The surface this binder covers is mostly helical, with a few loop residues at its edges, and it sets a pair of glutamates beside a patch of nonpolar side chains. It belongs to a bacterial addiction module antidote protein of the HigA family.

The target sequence: MSNQLLYNPHAGEILKEEFLRPLDMSQNALAKAIDVPPNRIHAIIRGIRRVTANTDLRLCKFFSLSNGYFLRLQIDHEIMETNKQIKTELQHIKVYNRSMHIAVA

The binder is a nanobody (VHH), and it starts as: QVQLVESGGGLVQAGGTLKLSCAASGSISSIIGMAWYRQAPGKQRELVASILSNGFELYADSVKGRFTISKDNAENTLYLRMNSLKPEDTAVYYCKAYRRDGSRFYDYWGQGTQVTVSS

The predicted pose of the binder on its target:
């Protein structure tokens, strides 16, 4: 069995599995409902295209979600993936002395 | 590991009202959506209504304005209130739950409850 990292779904996977699947809604039906090209939805769900603010606003309007819902999922995914990639580099970065900044404020 | 038990079906006159219930038990904290489906004799099972954990509701065109889906989170019970019933609504009604456990997705079905609408 290969080494499996912690589960880290991208925004497209969440869109597919937590929205479309329970609603029995096709990707094409979603694209039509929010007035975007179907290929945009297909690419987002496959994880090869980022969610933009334009697409997030359209999805959030349709699903009655707070604006930024899918953008925040995308941010969380990217941070977790990048943290794995640069963990060693981060270990060499020293924490800034927080008490000196509080005193200057 | 989710068990679904439907109730509330029966015989009703056209124009009447029924309320279906679906009690969910087991690994219910990871349920992300629930739905009602129906199947009439000789027909494919079709979606009637869905509700997501955030409260988003979706209805089939044939039932919009007549049926209302709701969920009582305290009792873990899904409801379908059916008003203005028509003979065409006669079917076995099934509860479905969608559960997510990490990267794994599970569908669970209830046993069904018969709804018969006479003219």
């Amino acid at each position: 069995m290969s080494n499996q990292l912690l589960y880290n779904p991208h925004a497209g996977e969440i869109l597919k599995e937590e929205f479309l699947r329970p609603l029995d809604m096709s990707q094409n039906a979603l694209a039509k409902a929010i007035d975007v090209p179907p290929n945009r939805i297909h690419a987002i769900i496959r994880g090869i295209r980022r969610v933009t603010a334009n697409t997030d606003l359209r999805l959030c309007k349709f699903f009655s979600l707070s604006n930024g819902y899918f953008l925040r999922l995308q941010i969380d995914h990217e941070i977790m993936e990048t943290n794995k990639q640069i963990k060693t580099e981060l270990q060499h970065i020293k924490v800034y002395n927080r008490s000196m900044h509080i005193a200057v404020a | 590991q989710v068990q679904l038990v439907e109730s509330g079906g029966g015989l009703v006159q056209a124009g009447g009202t029924l309320k279906l219930s679906c009690a969910a038990s087991g690994s219910i904290s990871s349920i992300i959506g629930m739905a009602w489906y129906r199947q009439a004799p000789g027909k494919q099972r079709e979606l009637v209504a869905s509700i997501l954990s955030n409260g988003f509701e979706l209805y089939a065109d044939s039932v919009k304005g007549r049926f209302t889906i709701s969920k009582d989170n305290a009792e873990n019970t899904l409801y379908l209130r059916m008003n203005s019933l028509k003979p065409e609504d006669t079917a076995v009604y099934y509860c479905k739950a969608y559960r997510r456990d990490g990267s794994r997705f599970y569908d669970y079905w209830g046993q069904g409850t018969q709804v018969t609408v006479s003219s």

Residues are numbered sequentially along each chain, without an antibody numbering scheme. At the outset, the binder's CDR2 loop covers the target's nonpolar F19, P22, L23, M25, F62 and F63, while CDR3 reaches Y7, E17, E18, R21 and P22. Each design is made from, and compared with, the best one so far, called the parent. All structures and binding effects here are model predictions, so experiments might show something different.

For Y98R+R99Q, both in CDR3, predicted binding to the target is higher. The binder's Y98 lies against target R21 and P22 and hydrogen bonds to the P22 backbone. Arginine keeps both neighbours, bonds to the backbone of E17 instead, and adds a salt bridge with that glutamate, which plausibly outweighs sitting near the positive R21. Position 99 makes no lasting contact before or after. Elsewhere, binder L47 gains contact with target D24, binder F105 with E18, and binder S50 gains a hydrogen bond. The two mutations share the credit, and this design becomes the parent.

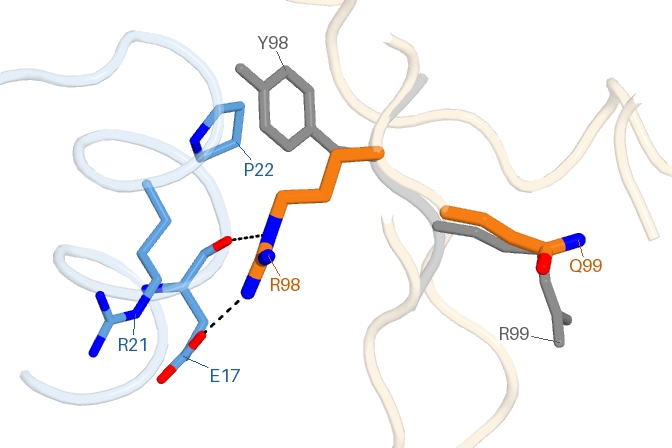
Y98R+R99Q beside target E17, R21 and P22, with old side chains in gray, new ones in orange and target residues in blue. Only one of the repeated predictions is pictured each time, with dashes for its possible hydrogen bonds; the discussion ignores those that don't recur across predictions.

As a result of S50A in CDR2, predicted affinity decreases sharply. The parent's serine touches target L23 and hydrogen bonds to its backbone. Alanine has no hydroxyl to offer, which may matter in this particular parent, but the model cannot place the variant reliably, so there are no new contacts to check. The parent stays.

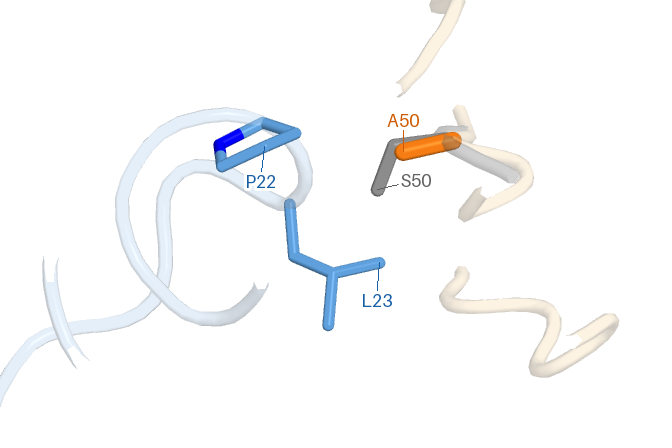
S50A laid onto the parent's pose, with target P22 and L23.

The computed verdict on F56M, also in CDR2, is strongly detrimental. The binder's F56 rests against target L23, F62 and F63, and with methionine no dependable binding arrangement emerges. Both side chains are nonpolar, so the likely difference is shape: a flat, rigid ring may suit this aromatic patch better than a flexible chain.

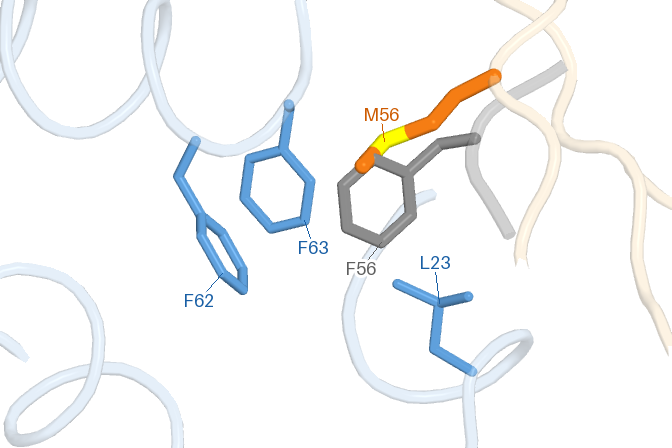
F56M with target L23, F62 and F63.

When L52M+F105K is modelled, the complex is greatly destabilized. In the parent, L52 of CDR2 contacts target F19, P22 and L23, and F105 of CDR3 lies along target E17 and E18. Lysine might seem a natural partner for two glutamates, yet the variant finds no convincing fit. Either mutation, or both, could be responsible.

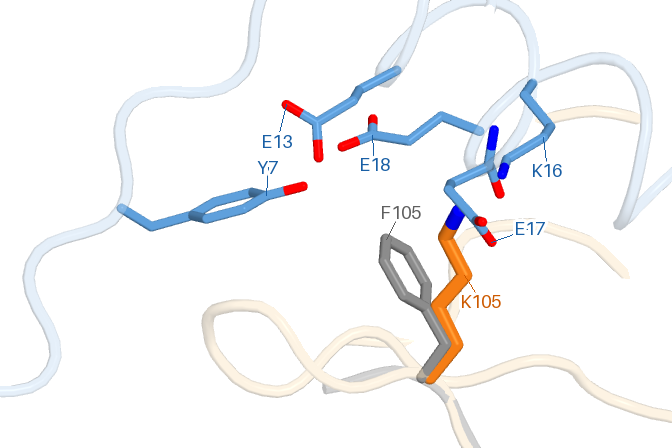
F105K laid onto the parent's pose, with target Y7, E13, K16, E17 and E18.

For R98L in CDR3, predicted binding is much lower. Leucine can make neither the salt bridge nor the backbone hydrogen bond that the binder's arginine forms with target E17. The variant's position on the target is uncertain, but relief from the like charge of target R21 apparently does not repay those losses.

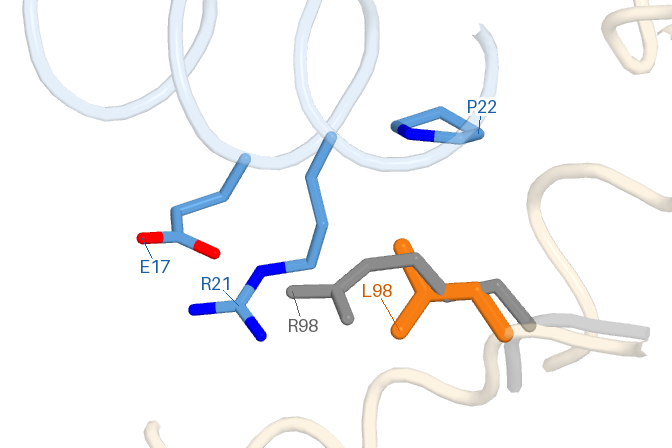
R98L with target E17, R21 and P22.

As a result of I51L+R98L, expected affinity falls steeply. The binder's I51, in CDR2, only grazes target L23, whereas R98 holds the links to target E17. Again no reliable complex emerges. Since R98L alone does comparable harm, it is enough to account for the result, and I51L provides no rescue.

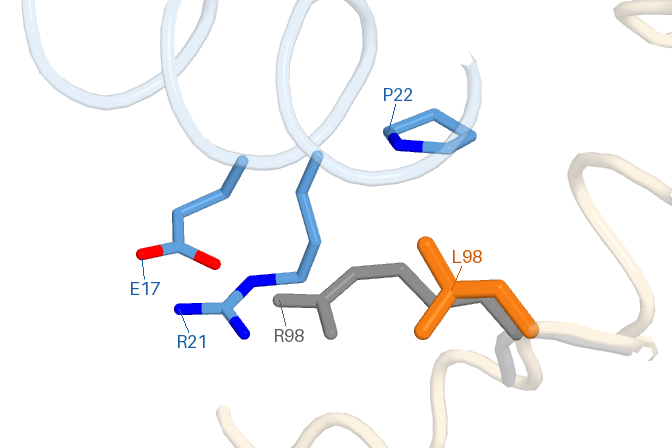
The R98L mutation of I51L+R98L, with target E17, R21 and P22.

The S53E+F105Y design is predicted to be beneficial. Tyrosine preserves the ring's contact with target E17 and E18 and adds hydrogen bonds to target Y7 and E18, as a ring with a polar tip is well equipped to do. Position 53 in CDR2 has no persistent contact as either residue, and I32 in the binder's CDR1 loses touch with target P22. The new bonds are a plausible explanation, though the tyrosine is not tested alone. Both mutations pass into the new parent.

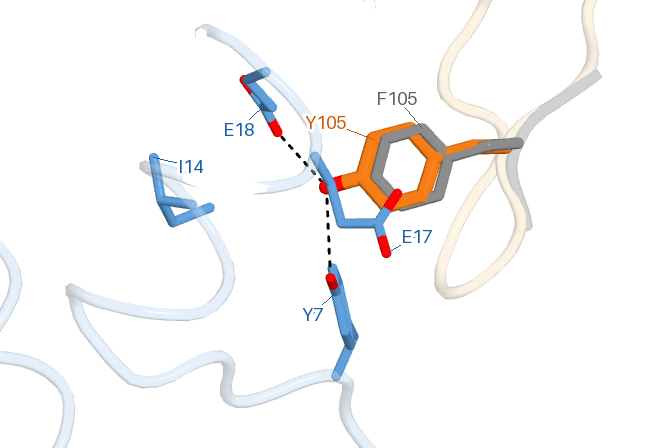
F105Y with target Y7, I14, E17 and E18.

When S50A is modelled on this parent, the complex is stabilized. Here the serine hydrogen bonds to the backbone of target P22, where earlier it bonded to L23. Alanine gives up that bond and stays against L23, while binder R100 loses a contact with target Y7. A methyl group suits a leucine neighbour, but the contacts do not really explain the gain. Notice that the same mutation has opposite effects in two closely related parents. S50A is carried forward.

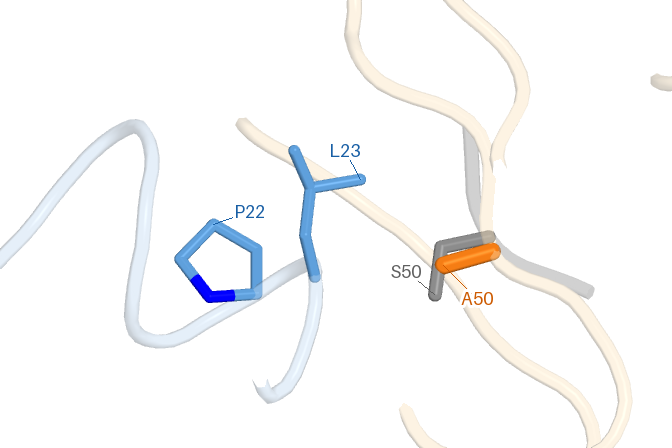
S50A with target P22 and L23.

For F56W+L58M, both in CDR2, computed binding is far lower. Tryptophan still meets target L23 and F63 but loses F62, while methionine keeps the leucine's contacts with target L23 and M25. The larger ring may fit the patch poorly, although its effect cannot be separated from that of the more flexible chain at 58.

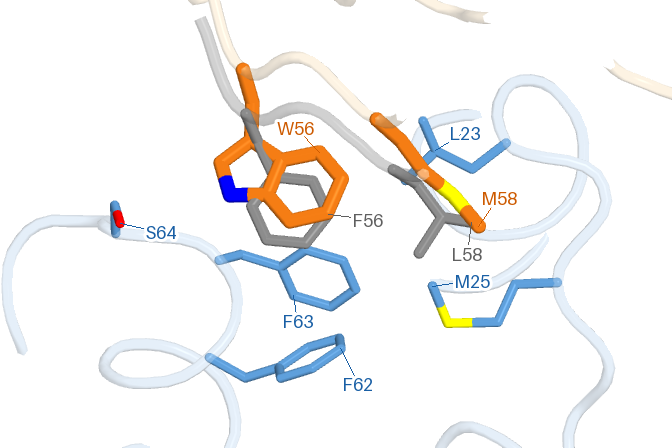
F56W+L58M with target L23, M25, F62, F63 and S64.

As a result of R100E in CDR3, predicted affinity drops a long way. The parent's arginine forms a salt bridge with target E18. Glutamate would put one negative charge near another, a likely reason why the model no longer settles on a bound arrangement.

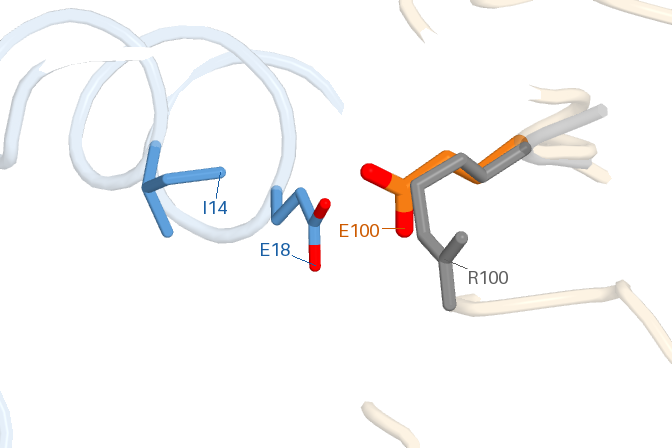
R100E laid onto the parent's pose, with target I14 and E18.

The model's verdict on R100L+Y105N, both in CDR3, is severely detrimental. Leucine cannot keep the salt bridge with target E18, and asparagine, though able to hydrogen bond, lacks the ring that covers target E17 and E18. No trustworthy structure results. Disturbing two partners of E18 at once is a reasonable explanation, with the share of each unknown.

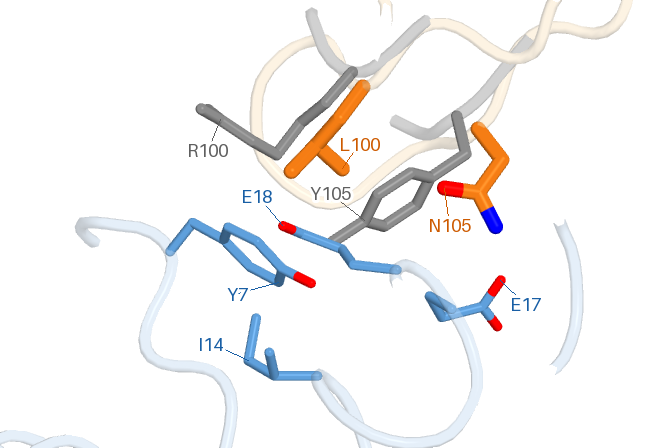
R100L+Y105N laid onto the parent's pose, with target Y7, I14, E17 and E18.

When L52F+Y105W is modelled, the complex is heavily destabilized. Both mutations add bulk, one where leucine meets target F19, P22 and L23, the other where tyrosine lies against target E17 and E18 and hydrogen bonds to the latter. Crowding or the missing hydroxyl could be the cause, but the variant's placement is too uncertain to tell.

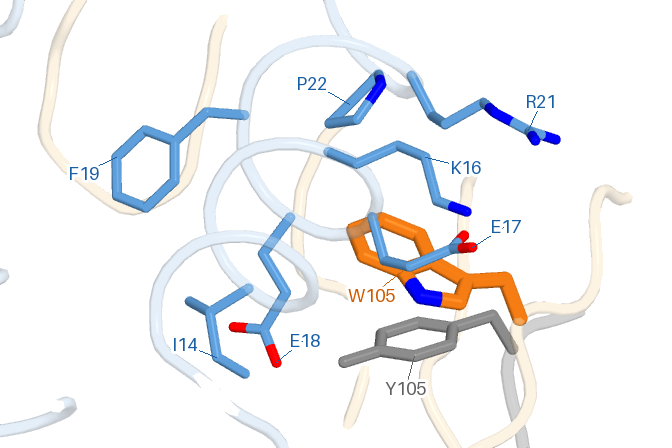
Y105W laid onto the parent's pose, with target residues including E17, E18, R21 and P22.

For F56N in CDR2, expected binding is much weaker. A small polar amide replaces the ring that contacts target L23, F62 and F63, and the binder is left without a well-defined position. As with methionine, the inference is that this patch favors the broad nonpolar face of phenylalanine.

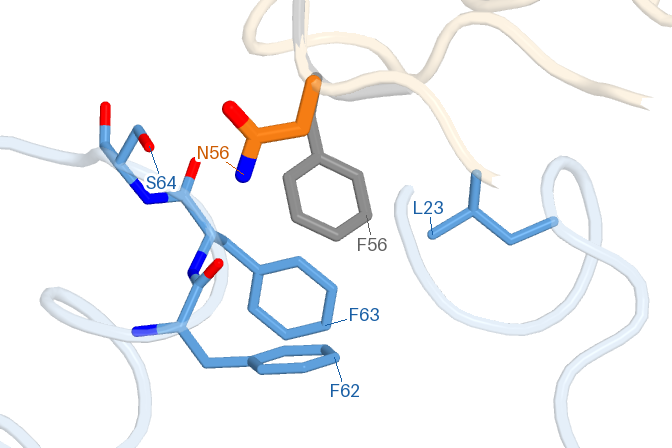
F56N laid onto the parent's pose, with target L23, F62, F63 and S64.

As a result of L52M alone, predicted affinity decreases. In this CDR2 position methionine retains target F19 and L23 but loses P22, which the binder's I32 now touches. That exchange apparently falls short, suggesting that the branched end of leucine fits among these residues better than an unbranched chain.

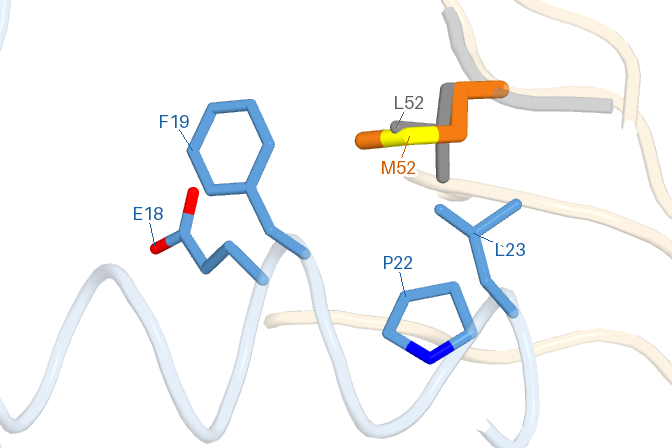
L52M with target E18, F19, P22 and L23.

The L52I+Y105V design is computed to be highly detrimental. Isoleucine keeps the leucine's contacts with target F19, P22 and L23, but valine leaves target E17 and E18 for R21, and the whole binder shifts. Binder I32 trades target E18 for P22, binder L47 loses D24, and binder A50 loses L23. In return, binder K96 forms a salt bridge with target D24, and binder R98 hydrogen bonds to the R21 backbone. New polar contacts, then, need not mean a better design. The lost ring is a plausible cause, though isoleucine may contribute.

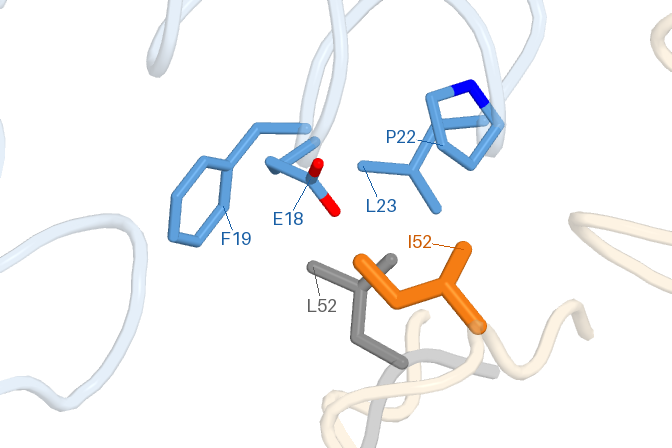
L52I with target E18, F19, P22 and L23.

When L58N is modelled, the stability of the complex is essentially unaffected. This CDR2 leucine touches target L23 and M25. Asparagine gives up M25, stays against L23 and adds a hydrogen bond to its backbone, so a polar contact seems to compensate for a nonpolar one. With no clear gain, the parent is retained.

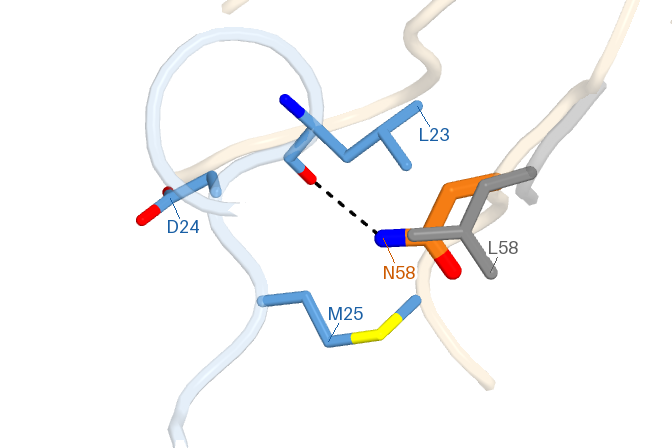
L58N with target L23, D24 and M25.

For G33D+F56G, predicted binding is far lower. The binder's G33, in CDR1, only brushes target P22, and aspartate introduces bulk and charge there. Glycine at 56 removes the entire side chain that meets target L23, F62 and F63. The model offers no credible complex. This agrees with the other replacements of F56, but leaves the effect of G33D unresolved.

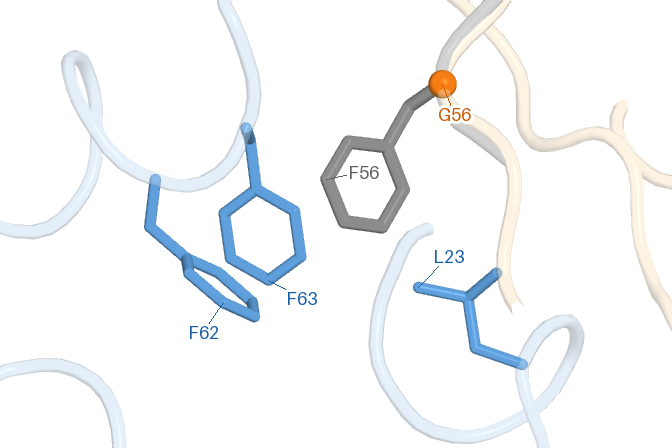
F56G laid onto the parent's pose, with target L23, F62 and F63.

As a result of N54D+S103F, computed affinity decreases greatly. In the parent, N54 of CDR2 hydrogen bonds to the backbone of target F63, and S103 of CDR3 sits against target Y7. Aspartate lacks the amide's hydrogen bond donor, and phenylalanine needs much more room than serine. Either could matter, and with no secure placement of the variant both remain conjectures.

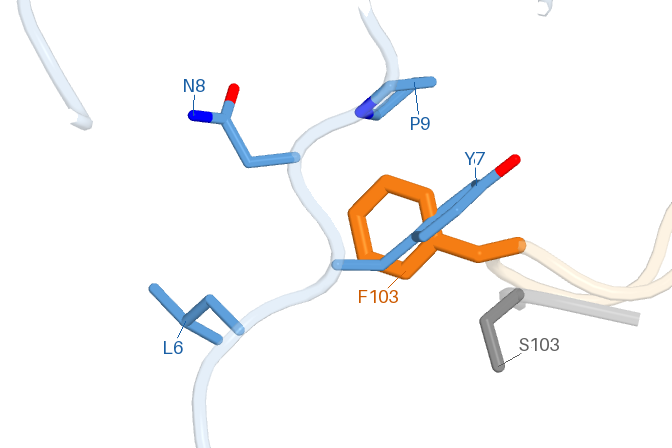
S103F laid onto the parent's pose, with target L6, Y7, N8 and P9.

The best design overall is therefore S50A+S53E+Y98R+R99Q+F105Y, which is predicted to bind far better than the starting nanobody and has a confidently modelled interface.

Its sequence: QVQLVESGGGLVQAGGTLKLSCAASGSISSIIGMAWYRQAPGKQRELVAAILENGFELYADSVKGRFTISKDNAENTLYLRMNSLKPEDTAVYYCKARQRDGSRYYDYWGQGTQVTVSS

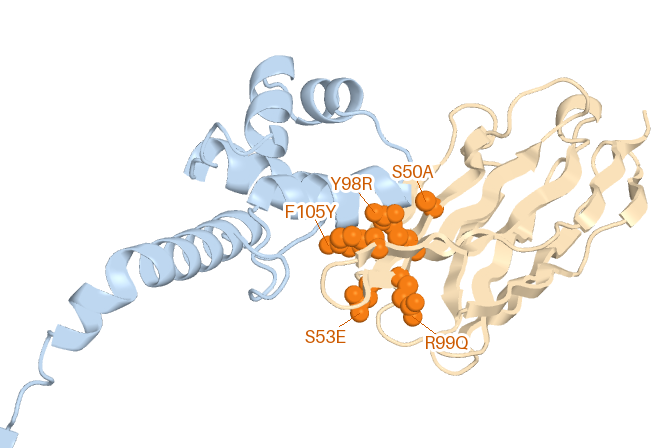
The whole final complex, with the target in pale blue, the binder in pale orange and the side chains that differ from the start as orange spheres.

What this target wants, according to the predictions, is two kinds of chemistry side by side. Over its acidic E17 and E18, they favor arginines at binder positions 98 and 100, each forming a salt bridge, and a tyrosine at 105 that lies along both glutamates and hydrogen bonds to E18. The binder's Q99 and E53 arrive together with R98 and Y105 but make no lasting contact, so their own value is unknown.

Over the nonpolar patch, the predictions favor particular shapes: leucine at binder position 52 against target F19, P22 and L23, and phenylalanine at 56 against target L23, F62 and F63. Binder position 58 is more forgiving and accepts leucine or asparagine. Alanine at 50 is favored only in the parent that already carries S53E+F105Y, which shows why a rejected mutation can deserve another look after other changes. Around these positions, the best design has I32 against target E18, framework Y37 and L47 against target D24, N54 bonded to the backbone of target F63, and S103 beside target Y7.

The predictions argue against giving up either arginine, against methionine at 52, and against a flexible or small polar side chain at 56. Designs that put tryptophan at 56 or 105, or remove the ring at 105, also fare badly, though each carries a second mutation. Matching charge or hydrophobicity is only a beginning on this surface, since the modelled fit also appears to depend on the size and shape of each side chain.